Client: My target is a CYTH domain protein from the Terrabacteria group: MATSIEIEAKALLTQKDYIKVLRHFKLDVVDGFIQKNYYIDTENRDLRNQGLSLRVRRLNGYNMSFKLPMAEGLLEKTQTLTREQFEDFESHGKFPEGDISNFIESLYINPCDLKIIATLTTLRILQDYEDLTLAIDENRYGETQDYELEMEATSMKKAQHLLKKVCDEVGIVYKENHTSKQKRAMDALSVVK

The starting minibinder is: MSEELKKLLKKLAKKNGFDPKLVEVLRDFAEDLDKNGDVTPEIVKEFIEIIAKQKKKAKKKKN

Structure prediction before any mutation:
């Protein structure tokens, strides 16, 4: 339903540090929710080659999001899909009509060539932290499992500052993560086959 | 979105030769950003410049 500028900082966690974060905030996995990401591109990675990313996220419905880099942050356009629209795409390659499809066509990319390349499942726990929200993620894709913190803010400096502050309070090392869930999932799958 | 920003968007899209379908998409993007207080003349200019660059890159690959 919207277009926004997404600015976020990310920190990669070990499993031990993930557990420390949960204990610090008195959280358990039952406080989280499951979301599944379906990452979309052409066989030749035409979107990735343009620095673009496209996904459908399943969480109480289906939300398709496309992202393009800005000087600071990412422009994100989200389009809600019906279950039928997603299933038609998944099963028959019928890409949903709308602003995202029209934008992709304007780049001389045929939406009929778009397909699901990789998937990633996240157990996400949200924790209020000062005036922002900390996302605490356990991710699974292929045979890989990893953990990360995300902090979205109105500037990268504020996002990084607060995320570092969280790490200091928990007693863990702030290890910046500059590699998206989508890139990690797609790269892991492309190695196997 | 302000009339000034609407005029700016339309002017820059026309200058770059964007077709009506793309212009409609970009207007939708800008209106959404305005609802969140995220749009300025600088953001509109950057937005159009990035899209123009992406179209130029994509067209070169096609040819």
């Amino acid at each position: 339903m919207a277009t926004s500028i997404e600015i976020e900082a990310k920190a990669l966690l070990t499993q031990k540090d993930y557990i420390k974060v949960l204990r610090h905030f008195k959280l358990d996995v039952v406080d989280g929710f499951i979301q599944k990401n379906y990452y979309i591109d052409t066989e030749n990675r035409d979107l990735r080659n343009q620095g673009l990313s496209l996904r459908v996220r399943r969480l109480n419905g289906y939300n398709m999001s496309f992202k393009l880099p800005m000087a600071e942050g990412l422009l994100e356009k989200t389009q809600t899909l019906t279950r039928e629209q997603f299933e038609d795409f998944e099963s028959h390659g019928k890409f949903p009509e709308g602003d995202i499809s029209n934008f992709i066509e304007s780049l001389y990319i045929n939406p009929c060539d778009l397909k699901i390349i990789a998937t990633l499942t996240t157990l996400r726990i949200l924790q209020d932290y000062e005036d922002l929200t900390l996302a605490i993620d356990e991710n699974r894709y292929g045979e890989t499992q990893d953990y990360e913190l995300e902090m979205e803010a109105t500037s990268m400096k504020k996002a990084q500052h607060l995320l570092k502050k969280v790490c200091d309070e928990v007693g863990i090392v702030y290890k910046e993560n500059h590699t998206s869930k989508q890139k990690r999932a797609m790269d892991a799958l492309s190695v196997v086959k | 979105m302000s009339e000034e920003l609407k005029k700016l968007l339309k002017k820059l899209a026309k200058k770059n030769g964007f077709d009506p379908k793309l212009v409609e998409v970009l207007r939708d993007f800008a209106e959404d950003l305005d609802k969140n207080g995220d749009v300025t003349p600088e953001i509109v200019k950057e937005f159009i410049e990035i899209i123009a660059k992406q179209k130029k890159k994509a067209k070169k690959k096609k040819n």

How does it sit?

Consultant: It binds through its second and third helices. On helix 2, L22 rests against target F103, while D32, L33 and N36 meet the strand around target T3. Helix 3 runs past target M70, L68, Q50 and L107. These structures and every change in binding are computed, not measured.

Client: What about L22E? That leucine touches target F103 and S106.

Consultant: The calculation strongly disfavors it, and no reliable pose emerges. A charge is probably a poor substitute for leucine against an aromatic ring.

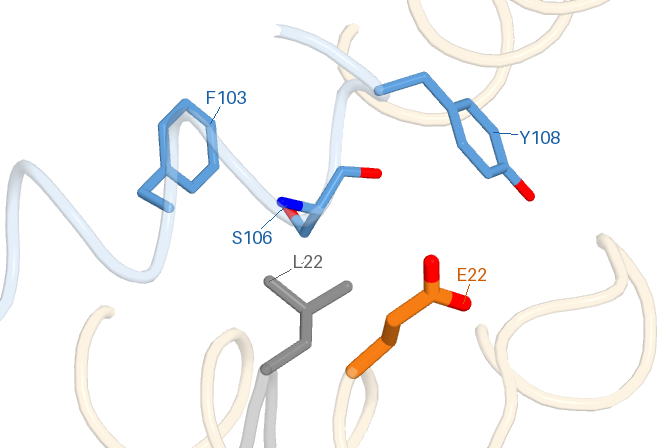
L22E near target F103, S106 and Y108, with the old side chain gray, the new one orange and target residues blue. Dashes in these pictures mark polar contacts in a single prediction; only those that persist from model to model count as bonds in the text.

Client: And A58L, where helix 3 meets target L107?

Consultant: It is predicted to be harmful. Leucine keeps L107 and reaches target Q50, but binder Q54 stops packing against Q50, suggesting that the added bulk crowds a neighbor.

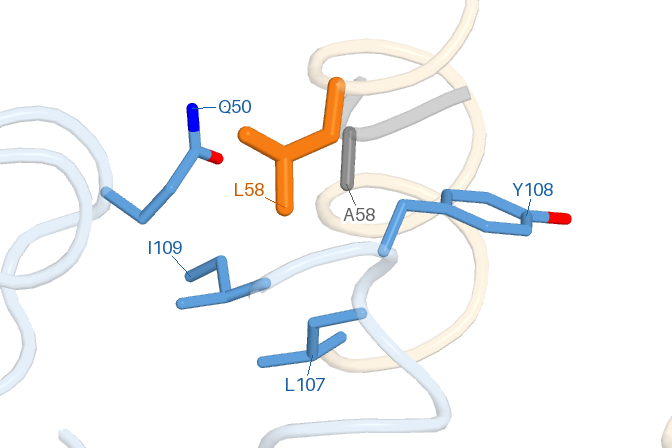
A58L beside target Q50, L107 and Y108.

Client: What does F29M+K62R do? F29 lies against target T3, L75 and K77, and K62, ending helix 3, against Y108.

Consultant: The modelled interaction gets stronger, making this variant the current lead. Methionine trades target L75 for F66, and arginine keeps Y108. Binder L33, I43 and I51 gain nonpolar contacts, while K21 loses target N102 and E105. Flexible methionine may let the helices settle, but neither swap can be credited alone.

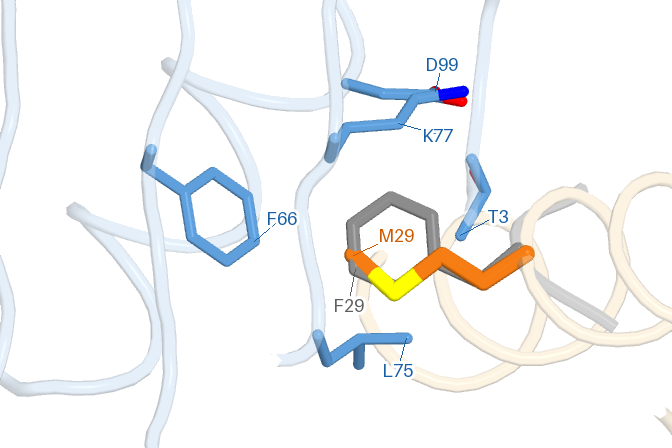
F29M among target T3, F66, L75 and K77.

Client: How about D38Q? This loop aspartate only grazes target I5.

Consultant: It is favored by the calculation and joins the current lead. Glutamine lies against I5 and hydrogen-bonds to its backbone, probably because it reaches farther and has an amide donor that aspartate lacks.

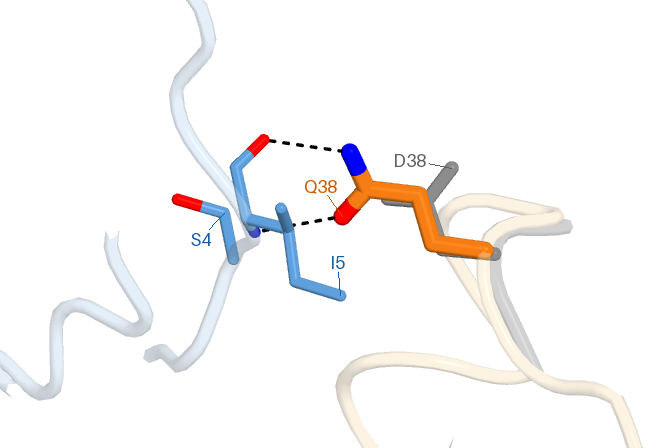
D38Q next to target S4 and I5.

Client: And D32W? The aspartate touches target A2 and hydrogen-bonds to the backbone and side chain of T3.

Consultant: That is predicted to be very harmful, leaving no dependable pose. Tryptophan likely cannot reproduce those bonds and is too bulky beside the strand.

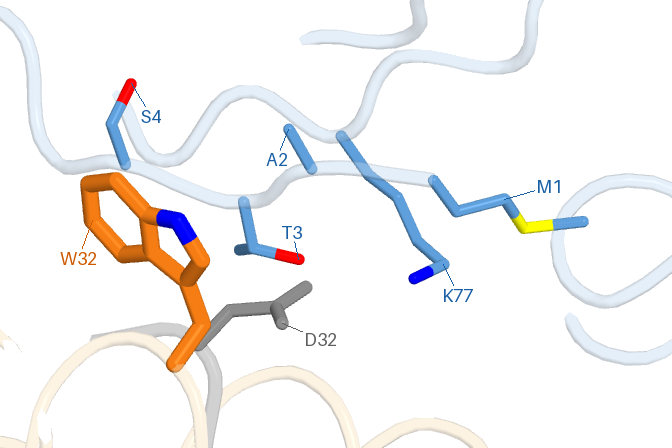
D32W laid onto the earlier design's pose, near target A2, T3 and K77.

Client: What happens with I51T, on helix 3 against target F103?

Consultant: The swap is predicted to be helpful and is carried forward. Threonine still touches F103, while binder L33 loses target L75 and R62 loses a backbone hydrogen bond to Y108. The contacts don't explain the gain; a smaller side chain may simply fit better.

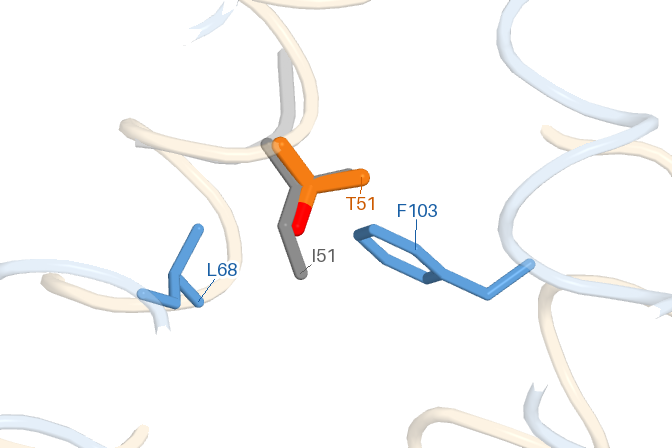
I51T with target L68 and F103.

Client: What about E46V? This helix 3 glutamate lies along target M70 and A71, hydrogen-bonding to the A71 backbone.

Consultant: The modelled interaction gets much weaker. Valine keeps only M70, the pose shifts, and binder F47 and I50 lose contact with that methionine. Glutamate's bond probably holds the helix in position.

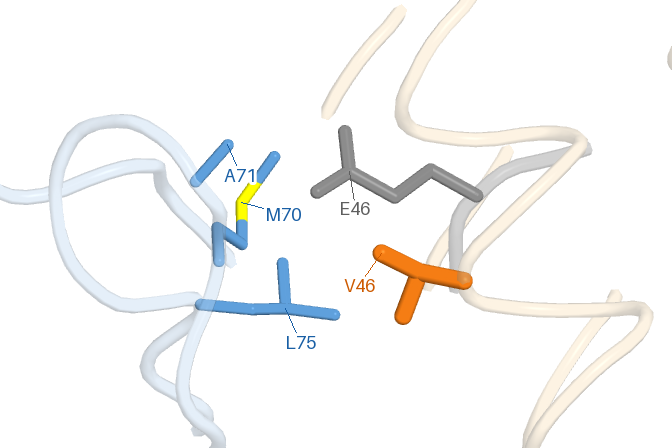
E46V near target M70, A71 and L75.

Client: And T51L+K57R? T51 touches target F103, and K57, farther along helix 3, bonds to the backbone of target N49.

Consultant: The pair is strongly disfavored by the calculation. Both new residues keep those contacts, but binder V25 loses target F103 and F47 loses M70. Packing seems disturbed, though this variant alone cannot say by which swap.

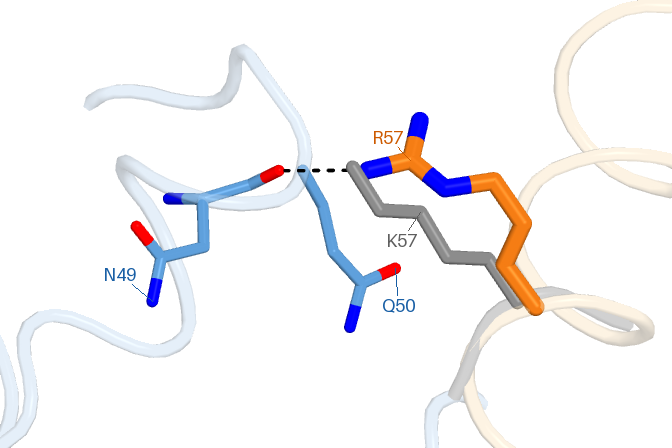
K57R beside target N49 and Q50.

Client: What does T51L do alone, at that same F103 contact?

Consultant: It is predicted to be very harmful, enough to account for the pair's result. Leucine touches target F103, but binder V25 again loses that ring. Since threonine also beats isoleucine, the site probably has little room to spare.

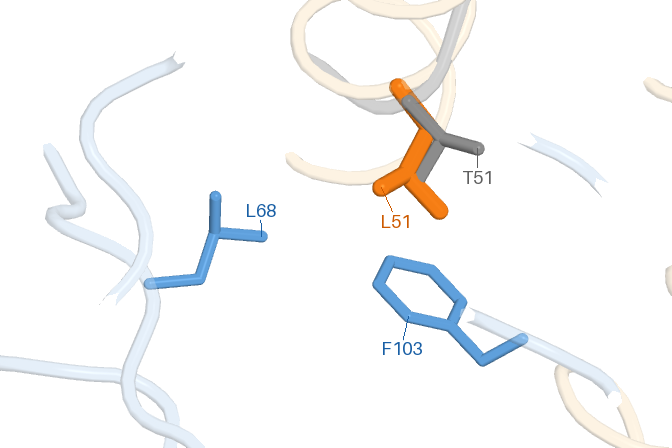
T51L with target L68 and F103.

Client: And K57R alone, replacing the lysine bonded to target N49?

Consultant: It is predicted to be harmless but no improvement, so the current lead keeps lysine. Arginine instead touches and hydrogen-bonds to target Q50, apparently an even trade.

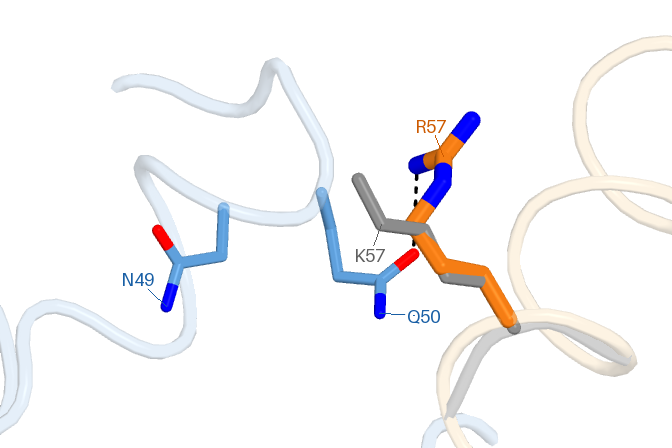
K57R near target N49 and Q50.

Client: How does N36Y fare? This helix 2 asparagine bonds to the backbone of target T3.

Consultant: The calculation disfavors it heavily. Tyrosine only brushes T3, and binder Q38 no longer packs against target I5. The large ring likely cannot match the short amide's bonding geometry.

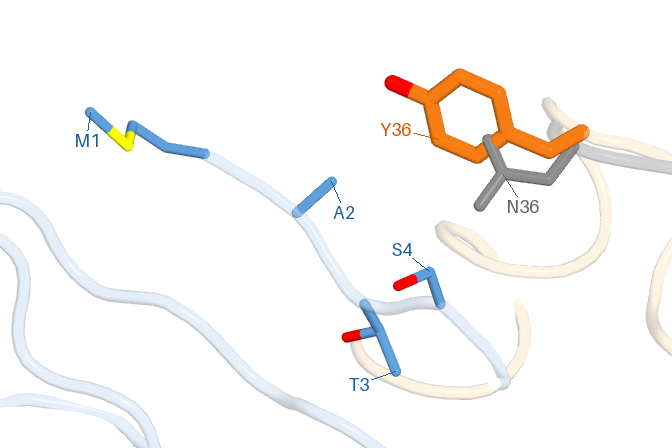
N36Y by target A2, T3 and S4.

Client: What about F47T+K57R? F47, on helix 3, rests on target M70 and L75, and K57 bonds to target N49.

Consultant: The modelled interaction is about unchanged, and neither swap is kept. Threonine only skims target L68, M70 and L75, while arginine again moves to Q50. Because K57R alone is neutral, the aromatic ring appears dispensable.

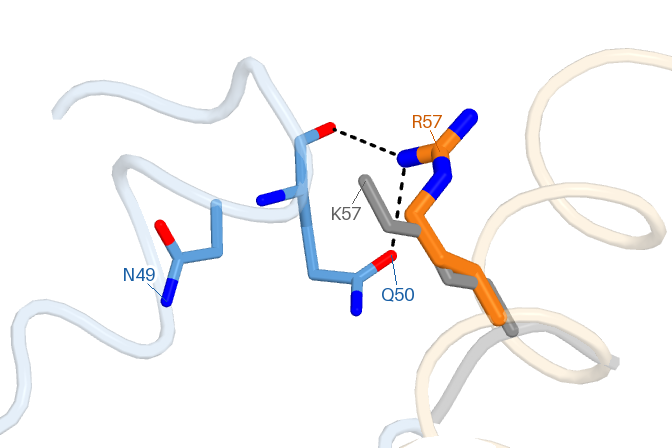
K57R alongside target N49 and Q50.

Client: And V25I+K35A on helix 2? V25 touches target D99 and F103, while K35 has no lasting target contact.

Consultant: This variant is disfavored by the calculation. Isoleucine adds target N102, and alanine stays out of the interface, so the contacts don't explain the decline. Crowding or the lost charge could matter, but the swaps aren't separated.

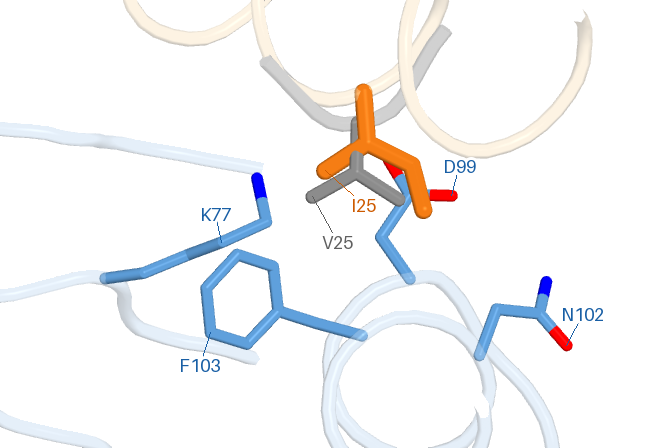
V25I among target D99, N102 and F103.

Client: What does N36M do in place of the asparagine bonded to target T3?

Consultant: The modelled interaction gets weaker. Methionine hardly reaches T3 and makes no hydrogen bond. It costs less than tyrosine, but both results suggest that the amide matters.

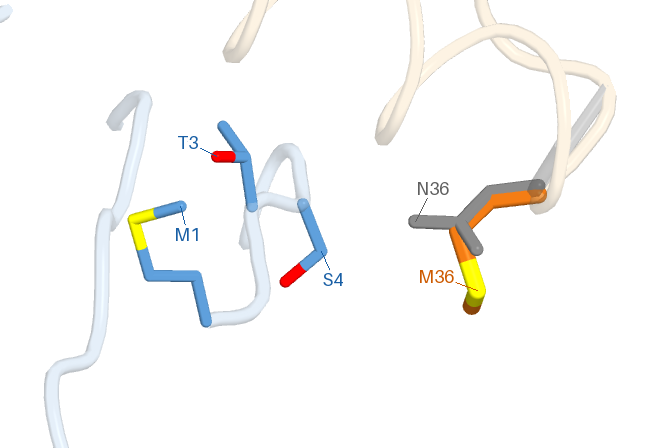
N36M by target M1, T3 and S4.

Client: And I50V, where helix 3 sits on target L68 and M70?

Consultant: It is predicted to be harmful. Valine keeps L68 but loses M70, as does binder F47. Isoleucine's extra carbon probably helps span this hydrophobic patch.

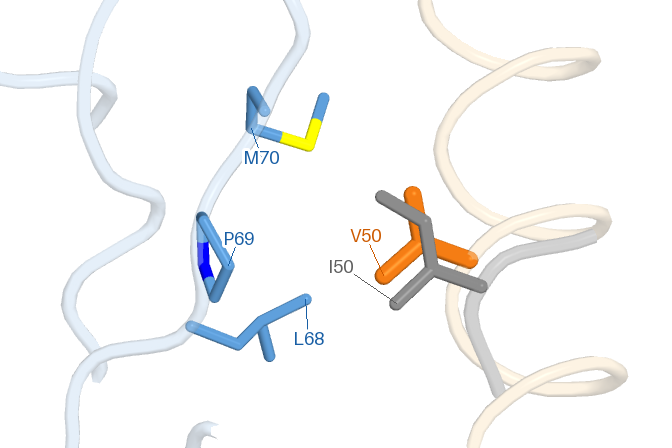
I50V against target L68, P69 and M70.

Client: How about Q54Y? This helix 3 glutamine bonds to the backbone of target Q50 and touches L107.

Consultant: The modelled interaction becomes far weaker. Tyrosine keeps the bond and packs against target Q50, L52 and L68, but leaves L107. Binder K57 also loses target N49, and R62 loses Y108, so the ring may be levering the helix end away.

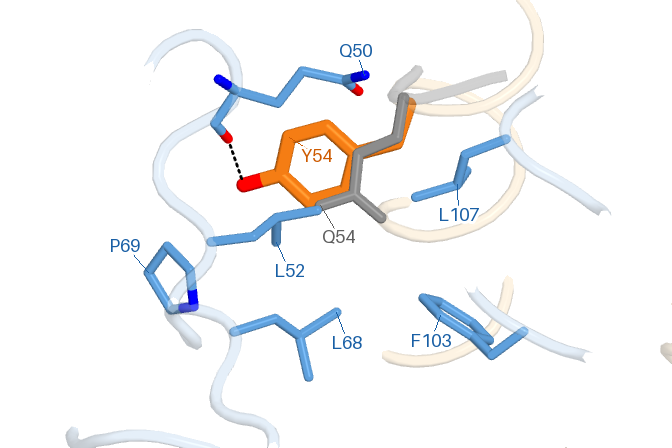
Q54Y among target Q50, L52, L68 and L107.

Client: Which design comes out best overall?

Consultant: The one carrying F29M+D38Q+I51T+K62R, which the calculation strongly favors over the start, with a confidently predicted interface: MSEELKKLLKKLAKKNGFDPKLVEVLRDMAEDLDKNGQVTPEIVKEFIEITAKQKKKAKKKRN

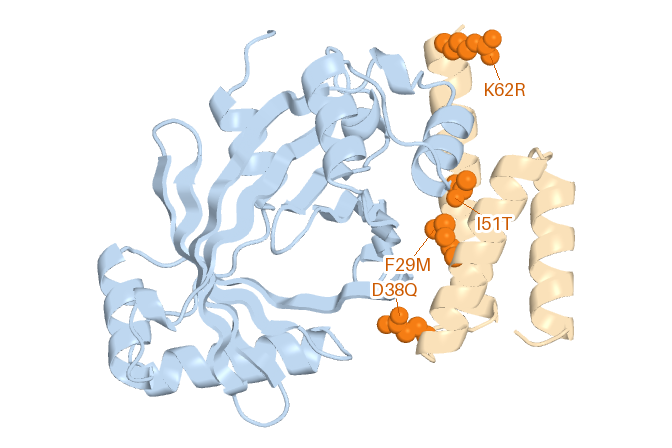
The final complex, with the target pale blue, the binder pale orange and side chains that differ from the start as orange spheres.

Client: So what does this target want from a binder?

Consultant: The predictions favor polar side chains that hydrogen-bond to its backbone: binder D32 and N36 at target T3, Q38 at I5, and E46 at A71. They also favor well-fitted nonpolar contacts, with binder L22 on target F103 and I50 spanning L68 and M70. Binder positions 51 and 58 do best small, as threonine and alanine, and 54 prefers glutamine to tyrosine. M29 and R62 are supported only as a pair, while 47 and 57 show some tolerance.

The predictions argue against a negative charge at 22, shortening 50, leucine at 51 or 58, aromatic rings at 32, 36 or 54, and nonpolar replacements at 36 or 46. Extra contacts alone are a poor guide, since a larger side chain can gain its own while costing its neighbors theirs.